A helical minibinder for a GreA/GreB C-terminal domain protein

The binder covers a surface where exposed methionines, leucines, prolines and a tryptophan form a greasy patch, bordered by polar strand residues and a charged helix. It belongs to a Flavobacteriales protein containing a transcription elongation factor GreA/GreB C-terminal domain. Every structure and binding change here is a computational prediction, not an observation.

Target: MKNLKPIILLSEYQELRDLIKRNPNESKQLSEELDRAIVIKEEELNKKIIRVGSEVEFEVVKTKTKMKIQLVLPEESNLKAQKVSIFAPLGTALIGFSENDEVEWDMPGGKMLLKILKVSNEHLEI

Starting binder: SPLEEYKRLFFEPYEEYMRVKRKAEREGMTEERRKRLEELKEILEELMRKIEEAQEEEKEEEQQ

Predicted starting complex, target first:
């Protein structure tokens, strides 16, 4: 059971909803995550929350396998460079969560737990 | 490095696996979809094994 709710900055929540409206066929899962999100103001923003542009290092809890991606807008997707769209299953699973959170990730053999090890947001203006 | 190469190779087959799986859930499983999912699952499992092995090797080298 998924107990954690994503935490999304209000201005970014609005931008994501606009993006969903322009891309209804590709954004159903993201829309569902945003429906359950906790929306916060800028003064409540934690520097380790995963947002569009974040660089994220995580591990598969079972195997301790470490992976790193950058979460990006759909038009910026480049899987060979590990830039993962917010519409993609992994991107949707990570957005709005923070360092040390565990989130579910769908794999061929079933659901797996990911532990978020590091979130880098220094390149983002806020 | 082999570790970083395997990590780069993982995401394309993973994204395809999820697209085909979701299409099968929406439209129904076909023999073509079943075979592709099995093929991608094998690819992903092998890549995960390679990543795990390479990660352990780098960890051992750092402890020397």

At the start, the binder's first helix lays F10, F11, Y14 and M18 across the patch, which includes target M67, L79, P89, L90, W105 and M107. Its second helix runs past target P108 and the edge at T63 to K66. Each trial edits the working design, meaning the best binder so far.

1. E12D, R22Q and M48Y together push predicted binding downward. Beforehand, binder E12 lies against target L79 and K80, binder R22 hydrogen-bonds to target Q29, and binder M48 rests on target T65. The variant cannot be placed reliably, so neither the shortened side chains nor the added ring can be singled out.

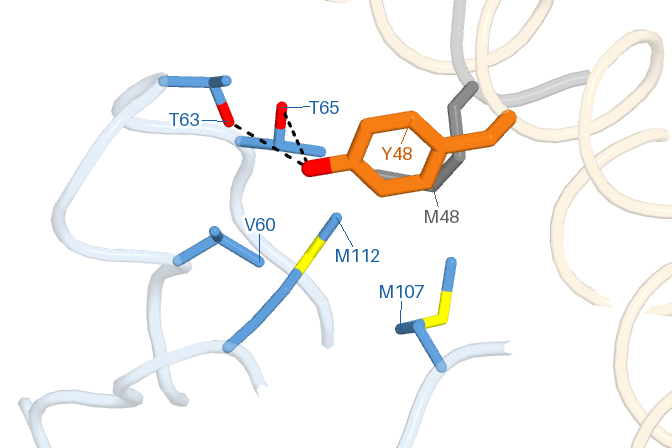
M48Y near target V60, T63, T65, M107 and M112, with the old side chain gray, the new one orange and target residues blue. Throughout, dashed lines are the polar contacts of just the one model drawn; a bond that most other predictions lack is treated as absent in the text.

2. From what the model says, R8K, Y17S and M18R likely diminish binding a great deal. The original residues touch target Q82, P108, and P89 with D106, respectively. No dependable pose emerges, but stripping a ring from one proline and bringing a charge to another could plausibly spoil nonpolar packing.

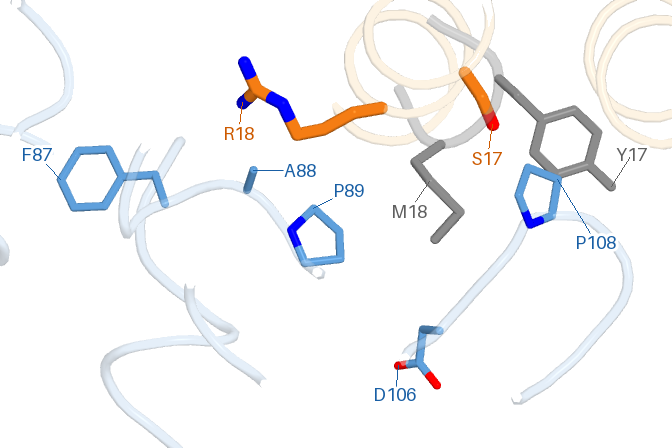
M18R and Y17S with target F87, A88, P89, D106 and P108.

3. The F11L, Y17W, M18G variant is predicted to bind the target far better, and becomes the working design. Binder W17 spreads over target D106, M107 and P108, where tyrosine reached only P108. Binder L11 keeps target L79 and Q82 but gives up M67, I69 and L90, while binder G18 just grazes target P89. Binder Y14 now meets that proline, and binder E15 reaches target A88. Less bulk at 11 and 18 may let the helix settle while the broad indole adds coverage, though the edits are not separated.

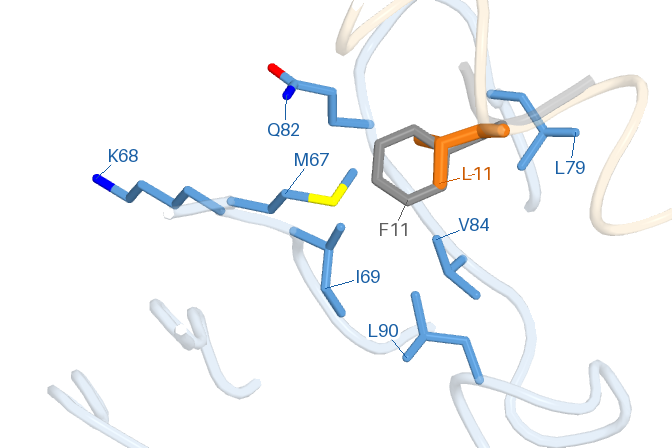
F11L among target M67, I69, L79, Q82 and L90.

4. E15F, K41L and E52N appear strongly detrimental to predicted binding. In the working design, binder E15 lies on target L79 and A88, binder K41 on target P108, and binder E52 on target T63. Long charged side chains can pack with their stems while their tips stay wet, which the replacements may not manage. The variant's placement is too uncertain to tell.

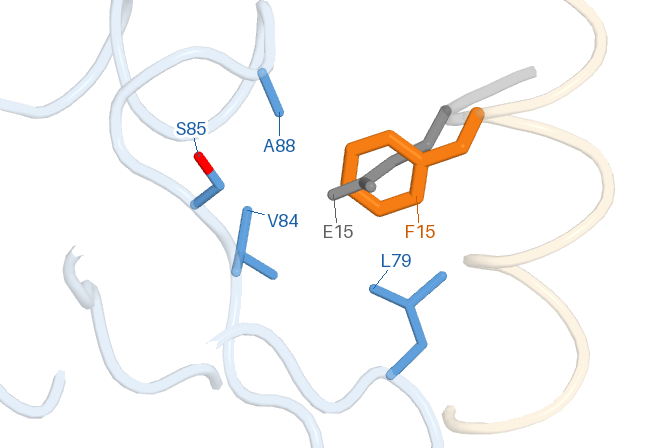
E15F beside target L79, V84, S85 and A88.

5. Basically, F10E, E15A and Q55S push computed binding sharply downward. Binder F10 normally covers target W105 and M107, an unwelcoming place for a carboxylate. The other edits shorten binder residues that reach target L79 and A88 (position 15) and the T63 backbone (position 55). With no trustworthy pose, any of these could be responsible.

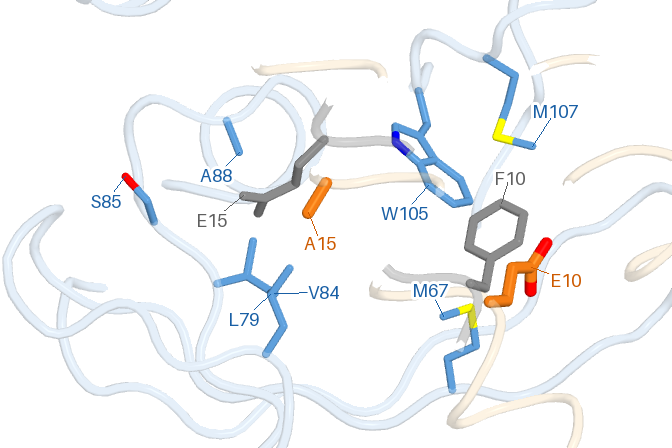
E15A and F10E with target L79, A88, W105 and M107.

6. The model suggests that F10L, L11R and E15K greatly diminish binding, and it finds no convincing arrangement. The ring over target W105 and M107 is gone, and two positive charges replace binder residues that rest on target L79. Either lost aromatic packing or charge beside a greasy surface could account for this.

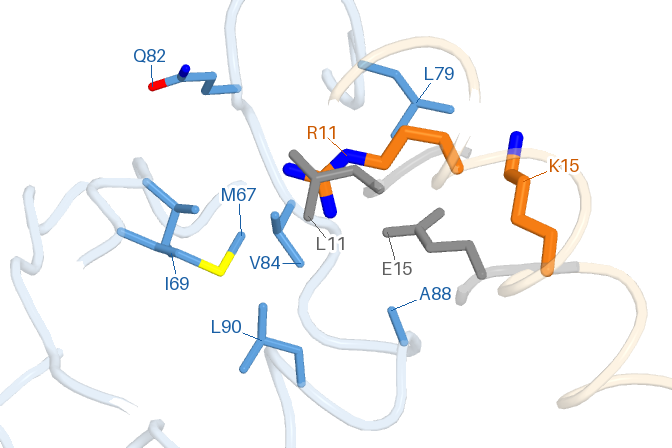
L11R and E15K near target M67, L79, Q82, A88 and L90.

7. The R22F variant is expected to bind about as well, and is not kept. The arginine hydrogen-bonds to target Q29 and the F87 backbone and touches P89, whereas phenylalanine lies against target K28 and Q29. Packing a ring on those long side chains seems an even trade for the polar bonds.

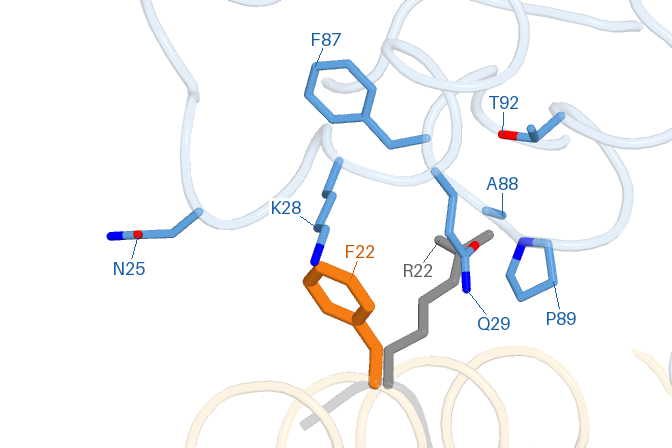
R22F with target K28, Q29, F87 and P89.

8. K7F, L11K and R26T appear very detrimental to modelled binding. Binder K7 and R26 hydrogen-bond to the backbone of target K66 and N25, respectively, and neither replacement offers the same long donor. Position 11 again receives a charge next to target L79. These are only suspects, since the variant has no well-defined pose.

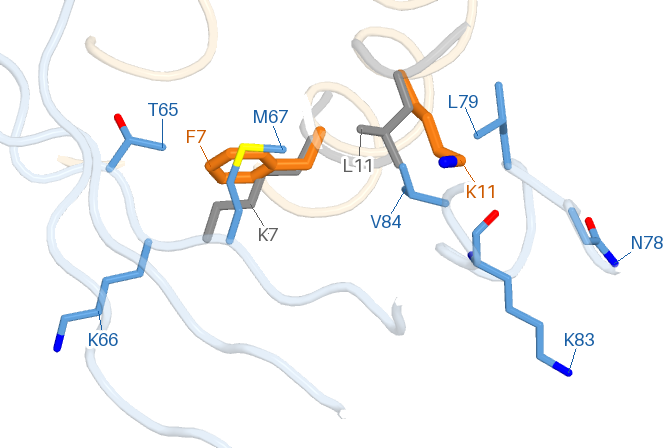
L11K and K7F, laid onto the earlier design's pose, with target T65, K66, M67 and L79.

9. F10S, Y14R and E25R push predicted binding far downward. Binder E25 only brushes target Q29, but binder F10 and Y14 both cover target W105 and M107, with Y14 also hydrogen-bonding to W105 and the D106 backbone. The model cannot settle on a complex, plausibly because both rings give way to polar groups over a hydrophobic surface.

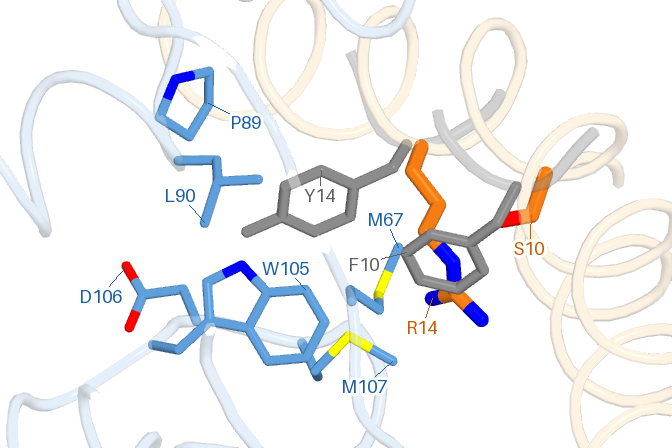
Y14R and F10S, laid onto the earlier design's pose, with target P89, W105, D106 and M107.

10. From what the model says, R19Q likely has no real effect on binding. The arginine has no stable partner on the target, and glutamine only skims target A88 and P89. The position seems peripheral, and the working design stands.

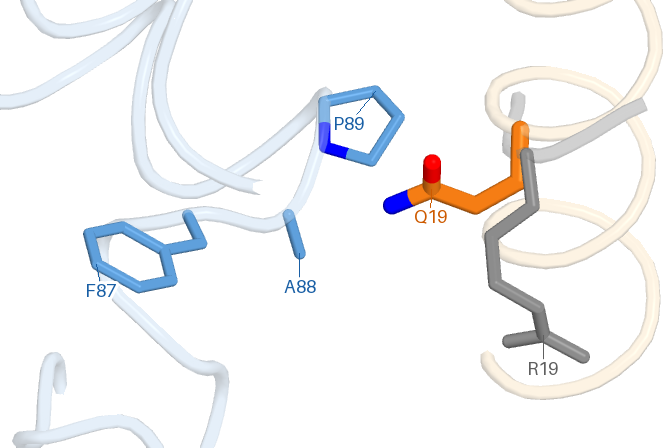
R19Q near target F87, A88 and P89.

11. The E15H, K41N, I51V variant is predicted to bind far worse. The edits alter binder residues resting on target L79 and A88, on P108, and on T65, respectively. Shorter side chains at 41 and 51 may lose their reach, and this is another unfavorable trial that replaces binder E15. No reliable structure distinguishes these possibilities.

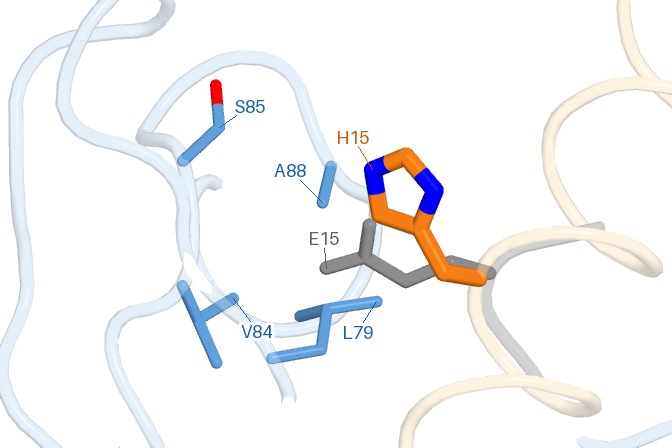
E15H beside target L79, V84, S85 and A88.

12. L11W, R22S and Q55L appear highly detrimental to computed binding. Binder W11 reaches target M67, I69, L79, L90 and W105, much more than leucine does. However, binder Y14 leaves target P89, binder E15 leaves target A88, and binder S22 and L55 lose their predecessors' hydrogen bonds. The large ring may prop the helix out of place, reversing the settling proposed in trial 3, although the other edits could also contribute.

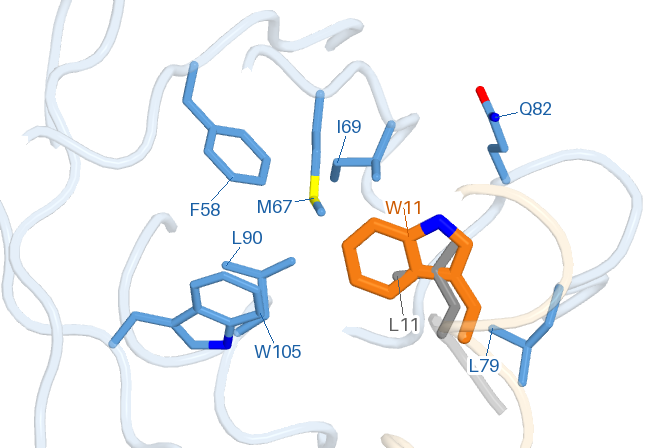
L11W among target M67, I69, L79, L90 and W105.

13. R22Q on its own pushes predicted binding upward and joins the working design. Glutamine makes only glancing contact with target E26 and Q29, giving up the arginine's hydrogen bonds to target Q29 and the F87 backbone. The contacts do not explain the gain.

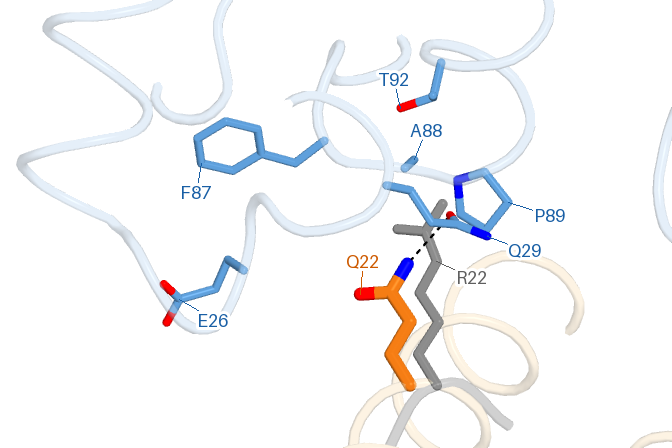
R22Q with target E26, Q29, F87 and P89.

14. According to the model, M48Y likely diminishes binding. The methionine hardly touches target M107, while tyrosine packs against target V60, T65 and M112 and hydrogen-bonds to T63 and T65. Yet binder I51 loses target T65, and binder Q55 trades its bonds to target T63 and T65 for the K64 and K66 backbone. The ring may be displacing useful neighbors, and it could also have contributed to the drop in trial 1.

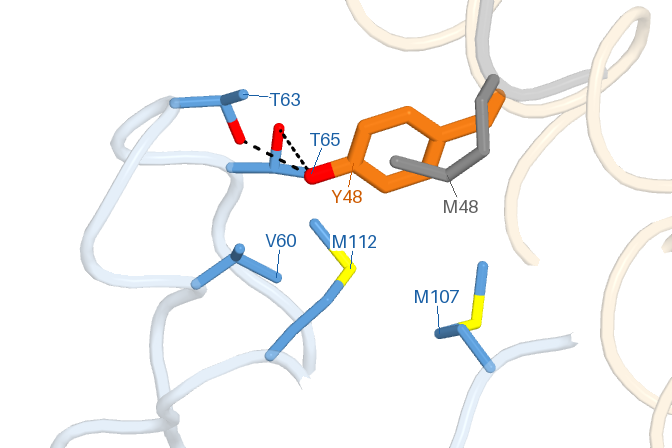
M48Y with target V60, T63, T65, M107 and M112.

15. The Y14A, Q22F, K23E variant is computed to bind the target better, and all three edits carry forward. Binder A14 touches only target W105, surrendering the tyrosine's hydrogen bonds and wider packing, while binder L11 gains target M67. Binder F22 lies along target K28, Q29 and E32, and binder R26 leaves target N25 to form a salt bridge with E32. Position 23 has no lasting contact before or after. A smaller residue at 14 may allow a better seat, but no edit can take the credit alone, and phenylalanine at 22 brought no gain over arginine in trial 7.

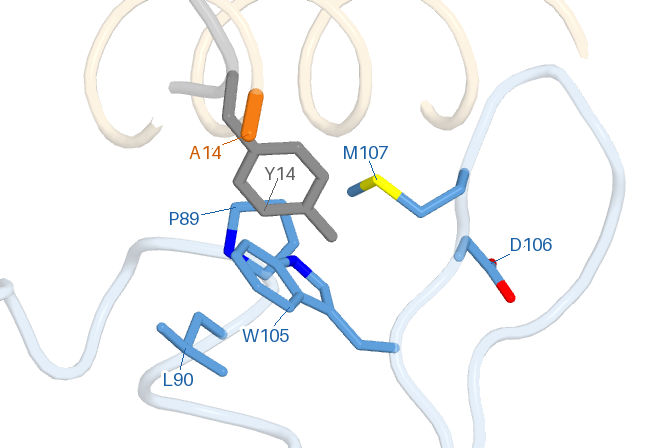
Y14A with target P89, L90, W105, D106 and M107.

16. K7R, E15A and E52M appear severely detrimental to predicted binding. Binder R7 preserves the bond to the target K66 backbone, and binder M52 still rests on target T63. Binder A15, though, loses target L79 and A88 and merely grazes P89. Elsewhere, the salt bridge from binder E27 to target K28 disappears, as do binder Q55's hydrogen bonds. Some new packing appears, but evidently does not compensate, and position 15 is the likeliest suspect.

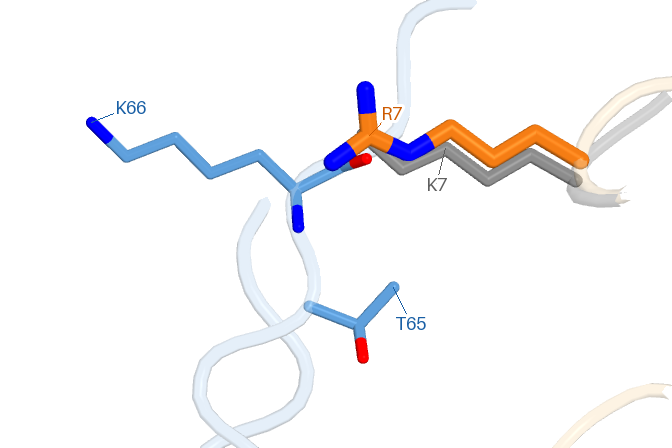
K7R beside target T65 and K66.

17. Basically, K7E, E15L and F22L push modelled binding steeply downward. The binder shifts, with its L22 on target F87 and A88 instead of the charged helix, and its L15 on target L79 and V84. Binder E7 touches target T65 but cannot donate lysine's hydrogen bond to the K66 backbone. Binder L11 and E12 both lose target L79, suggesting that the original residues together help hold the helix in register.

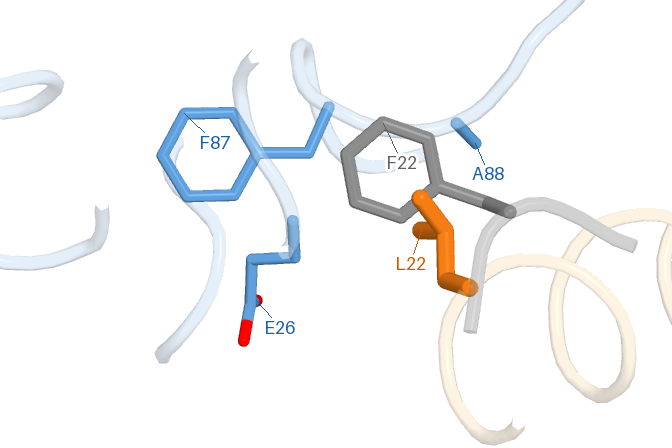
F22L with target E26, F87 and A88, the old binder laid onto the new pose.

18. From what the model says, E12I likely leaves binding about the same, and it is not adopted. Isoleucine keeps the glutamate's contact with target L79 and adds K80. This rim position seems to accept either a charged or a greasy side chain.

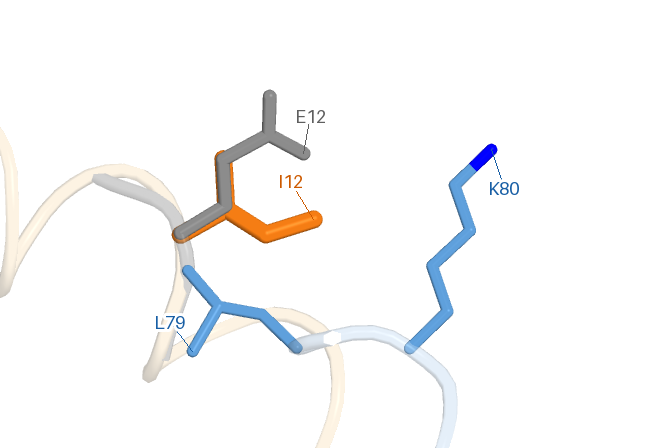
E12I beside target L79 and K80.

The best design overall comes from trial 15 and differs from the start by F11L, Y14A, Y17W, M18G, R22F and K23E. It is predicted to bind far better, with a confidently modelled interface.

Final binder: SPLEEYKRLFLEPAEEWGRVKFEAEREGMTEERRKRLEELKEILEELMRKIEEAQEEEKEEEQQ

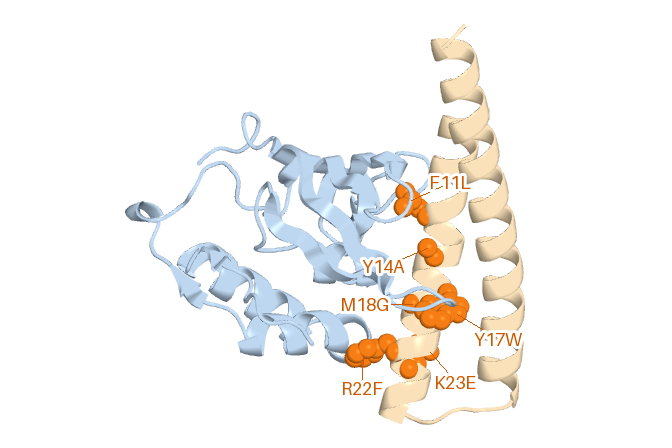
The final complex, with the target pale blue, the binder pale orange and side chains that differ from the start as orange spheres.

For this target, the predictions favor a helix with aromatic binder residues at 10, over target W105 and M107, and at 17, over target D106 to P108. They pair these with leucine at 11, against target M67, L79 and Q82, and small residues at 14 and 18. They also favor keeping binder E15 on target L79 and A88, since every variant replacing it fares far worse. All of these preferences come from combined edits.

Around the edge, the favored design uses long polar side chains. Binder K7 and Q55 hydrogen-bond to the target's T63 to K66 stretch, while binder R26 and E27 pair with target E32 and K28. Binder K41 and L44 flank target P108. Position 22 accepts glutamine or phenylalanine, and positions 12 and 19 tolerate the single edits tried. The predictions argue against tyrosine at 48 and, less directly, against charge at 10 or 11 and tryptophan at 11. Extra contacts or hydrogen bonds alone do not reliably improve predicted binding on this surface.